User: The target is a histidine kinase from Actinomycetes, possibly one domain of it: MAAALSALIADSPVPVDLRVPDDTSVPAAVEAAAYFVVSEALTNAAKHAGAQRCEVTLAGTADGGLTVRVRDDGRGGADPDGAGLDGLRRRVEALDGILSVQSPAGGPTVLSAEFPCAS
The starting binder is an antibody Fv, each chain numbered sequentially: VH: EVQLVESGGGLVQPGGSLRLSCAASGFSLSNYAIHWVRQAPGKGLEWVAATDKSGSSKTYADSVKGRFTISADTSKNTAYLQMNSLRAEDTAVYYCARSTEEEFWVFDYWGQGTLVTVSS VL: DIQMTQSPSSLSASVGDRVTITCRASQSIILNLAWYQQKPGKAPKLLIYSVDDLDSGVPSRFSGSRSGTDFTLTISSLQPEDFATYYCQQYKKGSTFGQGTKVEIK
Every structure and every effect on binding discussed here is computed, taken from how a structure prediction model scores the interface, and none is measured. Take the start as the baseline. Does combining VH K53Q, S54V and F104Y render the binder less effective? In VH, the Lys53 side chain hydrogen-bonds to the backbone of the target's Gly106 and lies against that residue, Ser54 rests on the target's Ala105, and Phe104 covers its Pro104.

Reply: Yes, far less effective, by prediction. The model finds no reliable placement for any of the three new side chains. One possible factor is that Gln53 is shorter than lysine and uncharged, so it may not replace the Lys53 contact. The three substitutions come together, so none can be blamed alone. The baseline is unchanged.

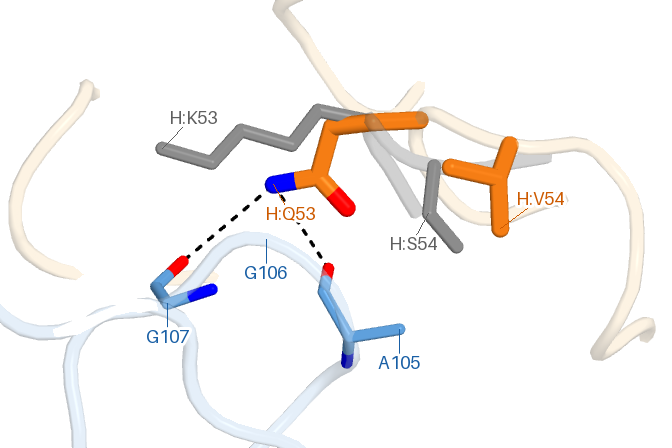
VH K53Q and S54V in close-up, with old side chains in gray, new ones in orange and the target's Ala105, Gly106 and Gly107 in blue. These views use one predicted model apiece and draw its polar contacts as dashes; the discussion ignores those that don't recur across predictions.

User: How does the variant with VH D52G, VH K53W and VL N32F compare with the baseline in affinity? VH Asp52 sits against the target's Ala105, VH Lys53 holds Gly106 as before, and VL Asn32 makes only slight contact with the target's Ser100 and Gln102.

Reply: It is predicted to fall far short. None of the new residues settles into a dependable position. Tryptophan brings bulk but no positive charge, so it may be a poor stand-in for Lys53 beside the glycine-rich loop. That is an inference, since three changes are mixed here. The baseline stays.

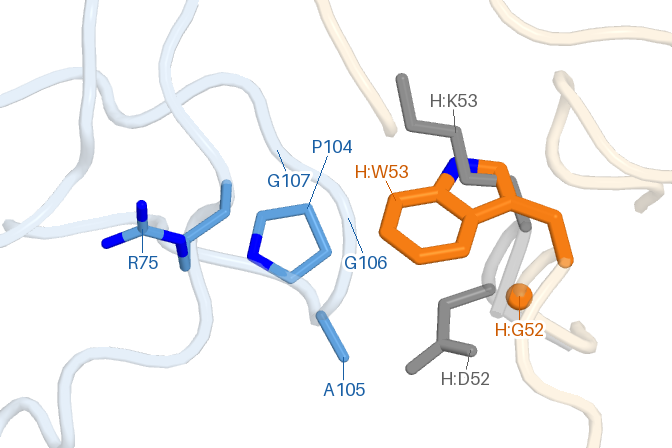
VH K53W and D52G, laid onto the earlier design's pose, near the target's Arg75, Pro104, Ala105, Gly106 and Gly107.

User: What happens to binding when the binder carries VH E103W and VL S28P? VH Glu103 forms a salt bridge with the target's Arg69, while VL Ser28 only grazes its Ile98 and Glu114.

Reply: Binding probably deteriorates, and by a large margin. Neither Trp103 nor Pro28 gets a trustworthy placement. Tryptophan cannot offer the negative charge that Glu103 presents to Arg69, which may contribute, though S28P could matter too. The baseline is still the starting design.

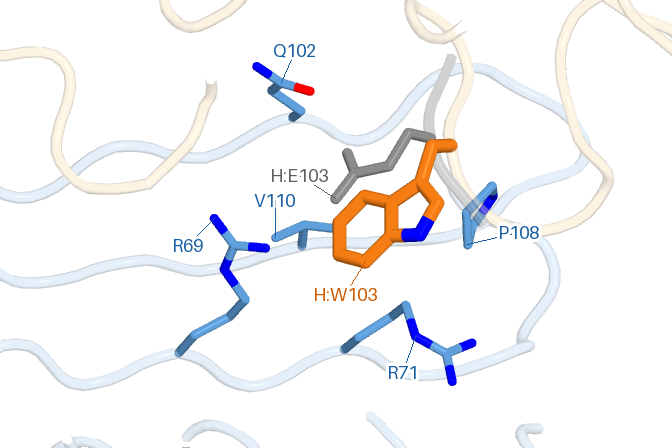
VH E103W in close-up, with the target's Arg69, Arg71, Gln102, Pro108 and Val110.

User: In which direction do VH E102R and VL D53E push binding? VH Glu102 lies along the target's Arg71, and VL Asp53 has no steady contact with the target.

Reply: Upward, and strongly, in the prediction. VH Arg102 forms a salt bridge with the target's Glu55, its backbone hydrogen-bonds to Arg71, and its side chain still packs there despite two like charges sitting close. VL Glu53 makes a salt bridge with Arg69, while VH Glu103 loses its own. The likely reason is better charge pairing, but the two substitutions are not separated. This variant becomes the baseline.

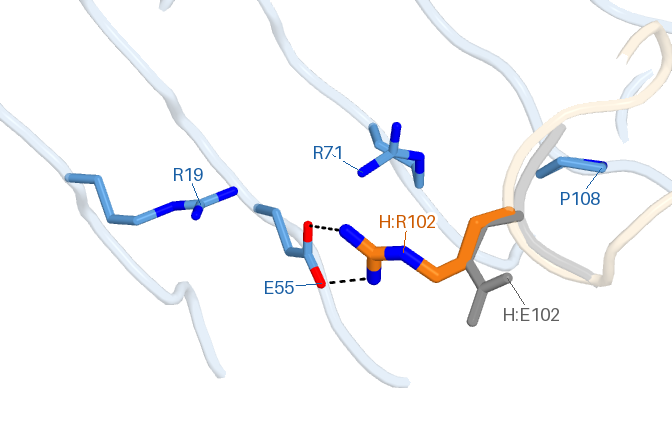
VH E102R in close-up, with the target's Arg19, Glu55, Arg71 and Pro108.

User: Does VH G55Q render this new baseline less effective? Gly55 has no steady contact with the target.

Reply: No, it is predicted to be about equally effective. Gln55 makes no steady contact either, which fits the lack of change: the longer polar side chain appears to find nothing to hold. The baseline stays as it is.

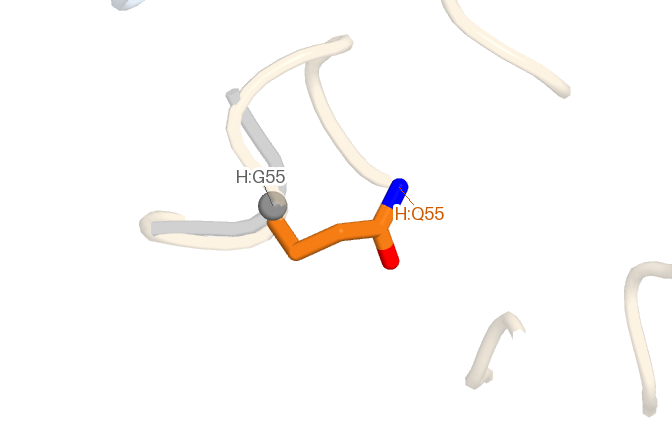
VH G55Q in close-up, where no target residue is close enough to be drawn.

User: How does the variant with VH E101F, VL L31Y and VL N32H compare with the baseline? VH Glu101 lightly meets the target's Pro108, VL Leu31 packs against its Thr67, and VL Asn32 has its slight contact with Ser100 and Gln102.

Reply: The prediction puts it far below the baseline. The model cannot place Phe101, Tyr31 or His32 with any certainty, so there are no new contacts to interpret. Nor can the loss be traced to one of the three. The baseline is kept.

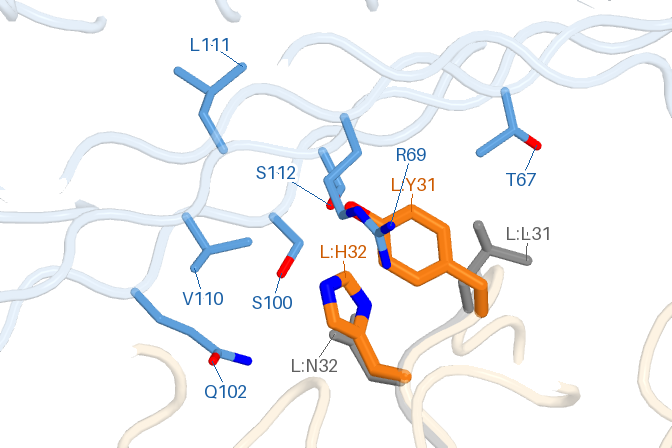
VL L31Y and N32H, laid onto the earlier design's pose, near the target's Thr67, Arg69, Ser100, Gln102, Val110, Leu111 and Ser112.

User: What happens to binding with VH S54G and VL S50V together? VH Ser54 rests on the target's Ala105, and VL Ser50 hydrogen-bonds to its Arg69.

Reply: Binding probably weakens, plainly but not drastically. VH Gly54 no longer has a steady contact, and VL Val50 packs on Arg69 without the hydrogen bond. The salt bridge to Arg69 also changes hands, from VL Glu53 back to VH Glu103. Valine's side chain cannot hydrogen-bond to arginine, which may be part of the cost, but S54G is present as well. The baseline does not move.

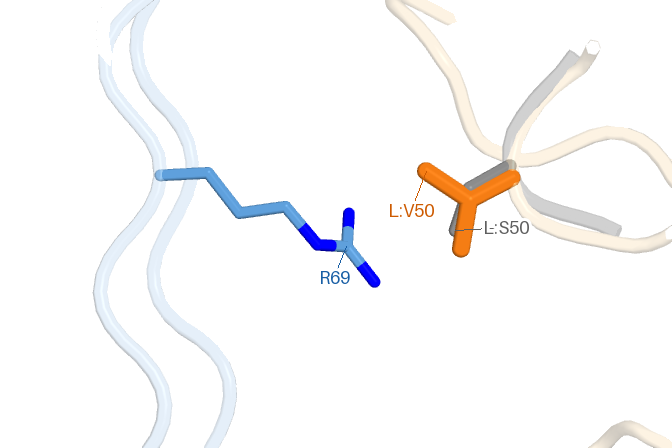
VL S50V in close-up, with the target's Arg69.

User: In which direction does VH S54V push binding on its own? Ser54 is the residue resting on the target's Ala105.

Reply: Upward, according to the prediction, by a plain margin. Val54 keeps the same partner, Ala105. The probable reason is that valine offers a larger, nonpolar surface to the alanine than serine does. Here the substitution stands alone, so the predicted gain belongs to it. S54V joins the baseline.

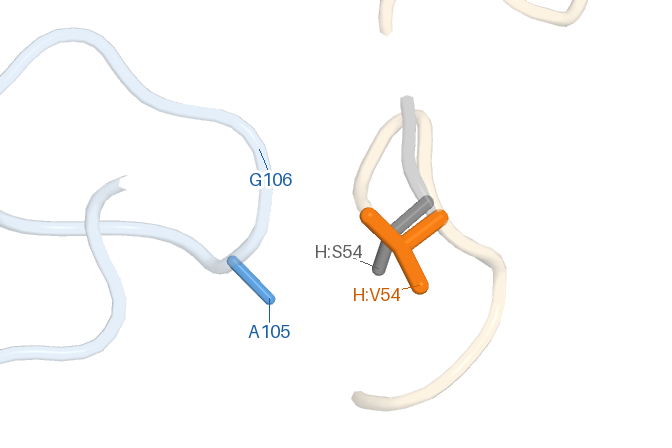
VH S54V in close-up, with the target's Ala105 and Gly106.

User: Do VL I30N, L31I and Y91Q render the binder less effective? Ile30 packs among the target's Ile98, Ser112, Ala113 and Glu114, Leu31 lies on Thr67, and the backbone of Tyr91 hydrogen-bonds to Gln102.

Reply: Yes, much less effective in the model. None of the three new residues is placed reliably. Asn30 is polar where isoleucine meets Ile98 and Ala113, so lost nonpolar contact is a reasonable suspicion, though not one this mixture can prove. The baseline stands.

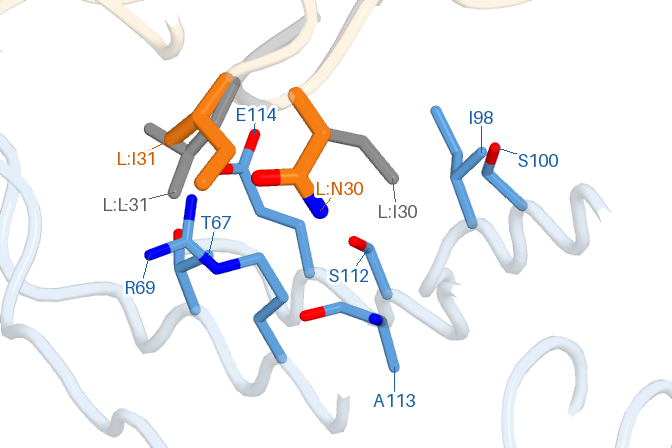
VL I30N and L31I, laid onto the earlier design's pose, near the target's Thr67, Arg69, Ile98, Ser100, Ser112, Ala113 and Glu114.

User: And VL I30Y alone, how does that compare with the baseline? It replaces the same Ile30, packed among Ile98, Ser112, Ala113 and Glu114 of the target.

Reply: It falls far short, by prediction, and Tyr30 has no dependable placement. Because this is a single substitution, the predicted loss is its own. Tyrosine is bulkier than isoleucine and carries a hydroxyl, so it may simply not fit the space Ile30 fills. Ile30 remains in the baseline.

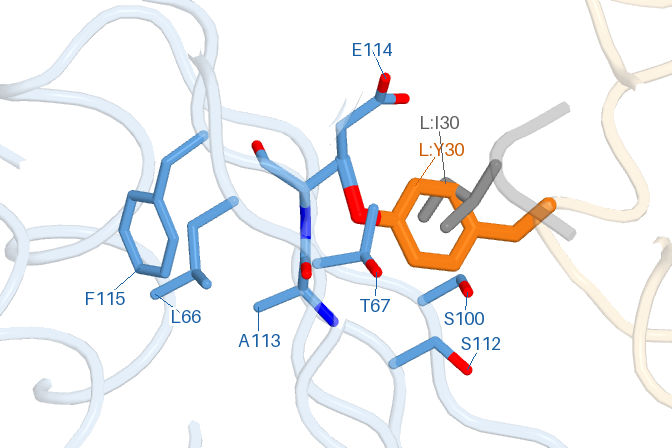
VL I30Y in close-up, with the target's Leu66, Thr67, Ser100, Ser112, Ala113, Glu114 and Phe115.

User: What happens to binding when the binder carries VH K53Q, VH R102V and VL N32T? VH Lys53 holds Gly106, VH Arg102 pairs with Glu55 and packs on Arg71, and VL Asn32 only skims Ser100 and Gln102, all on the target.

Reply: Binding probably deteriorates sharply. The model gives no firm position to Gln53, Val102 or Thr32. Valine has no charge to pair with Glu55, a plausible contributor, but the shares of the three substitutions remain unknown. The baseline is retained.

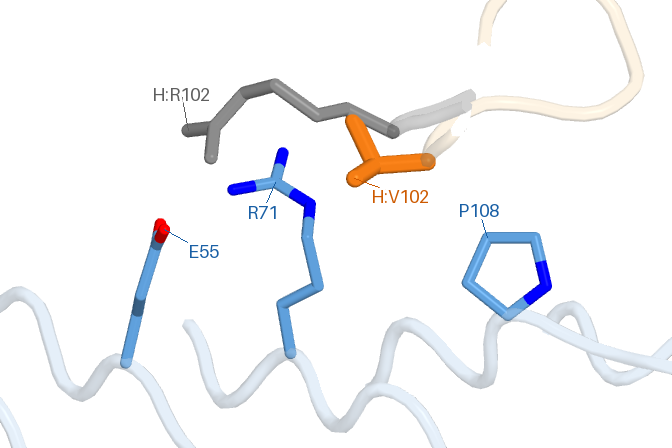
VH R102V, laid onto the earlier design's pose, near the target's Glu55, Arg71 and Pro108.

User: In which direction do VH S56L, VL S28R and VL Y91E push binding? VH Ser56 slightly touches the target's Ala105, VL Ser28 slightly touches Ile98 and Glu114, and the backbone of VL Tyr91 hydrogen-bonds to Gln102.

Reply: Downward, plainly, in the prediction. Yet VH Leu56 now packs on Ala105, and VL Arg28 packs on Ile98 and hydrogen-bonds to the backbone of Asp96. VL Glu91 keeps the backbone hydrogen bond. The only listed loss is VL Lys92's packing on Ser100, so the contacts do not really explain the drop. The baseline stays put.

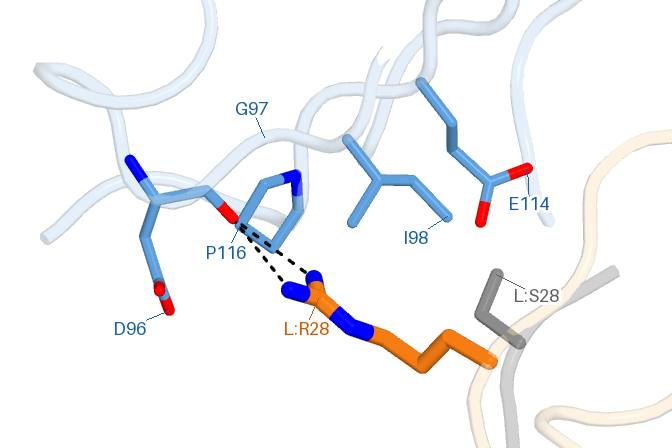
VL S28R in close-up, with the target's Asp96, Gly97, Ile98, Glu114 and Pro116.

User: Does pairing VH W105R with VL N32Y render the binder less effective? Both VH Trp105 and VL Asn32 have only slight contact with the target, Trp105 with Gln102 and Asn32 with Ser100 and Gln102.

Reply: Yes, far less effective, as modelled. VH Arg105 still only skims Gln102. VL Tyr32 packs on Gln102, Val110 and Ser112 and hydrogen-bonds to Ser112, while VL Lys92 trades its packing on Ser100 for a backbone hydrogen bond to Gln102. These contacts look richer, so they do not account for the loss, and the pair cannot be untangled. The baseline holds.

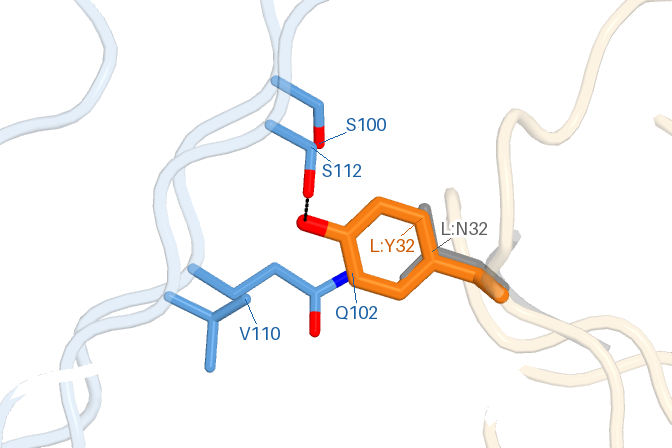
VL N32Y in close-up, with the target's Ser100, Gln102, Val110 and Ser112.

User: How does VL N32F alone compare with the baseline? Asn32 is the residue in slight contact with Ser100 and Gln102.

Reply: It is predicted to match closely. Phe32 packs on the target's Ser100, Gln102, Val110 and Ser112, and the backbone of VL Lys92 gains a hydrogen bond to Gln102. A large aromatic ring can cover more surface than asparagine, but the contacts do not show why that brings no predicted gain. The baseline keeps Asn32.

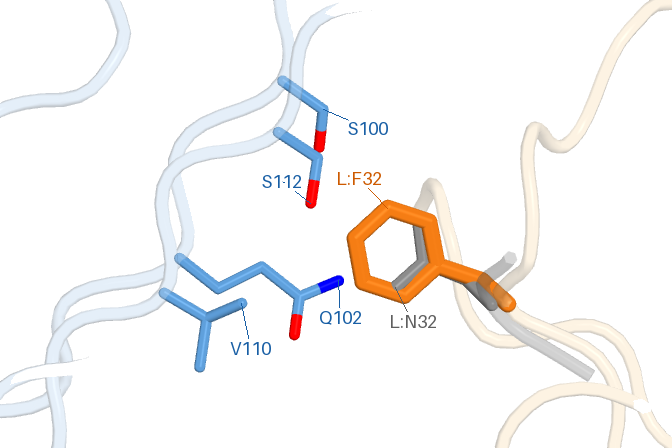
VL N32F in close-up, with the target's Ser100, Gln102, Val110 and Ser112.

User: What happens with VH S57E, VL L31D and VL N32F together? VH Ser57 has no steady target contact, VL Leu31 packs on Thr67, and VL Asn32 is as before.

Reply: Binding probably improves, by a plain margin. VL Asp31 packs on the target's Thr67 and Arg69, forms a salt bridge with Arg69 and hydrogen-bonds to Ser112. Phe32 makes the same contacts as it does alone, and VH Glu57 still makes none. VL Ser50 shifts its hydrogen bond from Arg69 to Arg71, and VL Lys92 swaps packing on Ser100 for a backbone hydrogen bond to Gln102. Asp31's negative charge beside Arg69 is the likeliest reason, though no variant isolates it. All three substitutions enter the baseline.

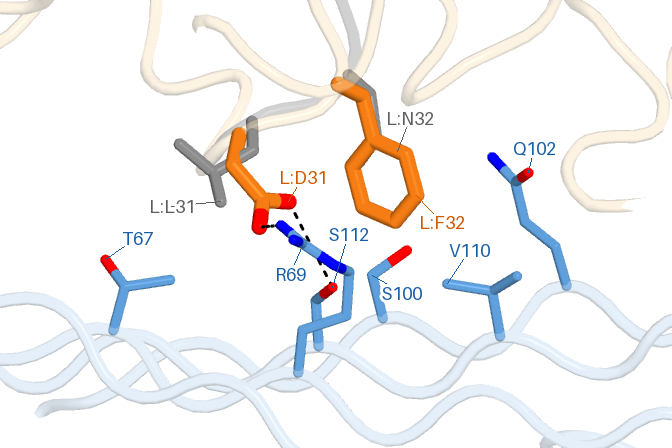
VL N32F and L31D in close-up, with the target's Thr67, Arg69, Ser100, Gln102, Val110 and Ser112.

User: Which design is the overall best?

Reply: This last one, predicted to bind far better than the start. It carries VH S54V, S57E and E102R, and VL L31D, N32F and D53E: VH: EVQLVESGGGLVQPGGSLRLSCAASGFSLSNYAIHWVRQAPGKGLEWVAATDKVGSEKTYADSVKGRFTISADTSKNTAYLQMNSLRAEDTAVYYCARSTEREFWVFDYWGQGTLVTVSS VL: DIQMTQSPSSLSASVGDRVTITCRASQSIIDFLAWYQQKPGKAPKLLIYSVDELDSGVPSRFSGSRSGTDFTLTISSLQPEDFATYYCQQYKKGSTFGQGTKVEIK

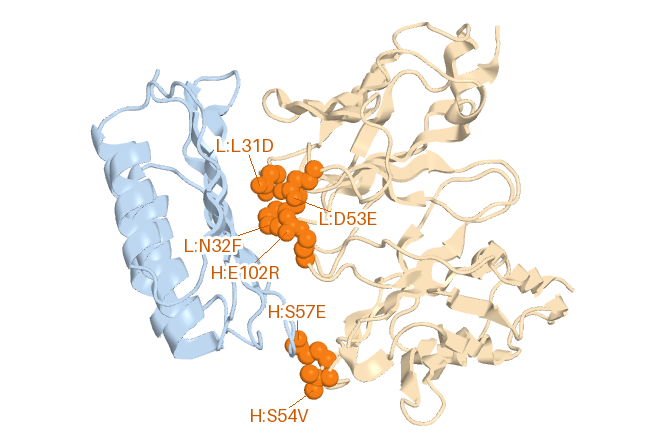
The whole final complex, with the target in pale blue, the binder in pale orange and the side chains that differ from the start as orange spheres.

User: What does this target want from a binder?

Reply: The predictions favor matching its charges first. Arg69 and Arg71 call for acids: in the final model VL Asp31 and Glu53 pair with Arg69, and VH Glu103 with Arg71. Glu55 calls for a positive residue, supplied by VH Arg102. VL Ser50 adds a hydrogen bond to Arg71.

At the target's loop, the predictions favor keeping VH Lys53 on Gly106, since both replacements fare badly, though always in company. Beside it, a small nonpolar side chain at VH 54 suits Ala105, and valine's advantage over serine is seen in isolation.

VL position 30 wants isoleucine. Tyrosine alone is predicted to be very costly, and asparagine appears only in a poor combination. Phenylalanine at VL 32 is tolerated, with no predicted benefit by itself.

What to avoid, then, is bulk at VL 30, loss of the acid at VH 103 and, more tentatively, replacement of VH Trp105. Added contacts are no guarantee either: several variants gain them without any predicted improvement.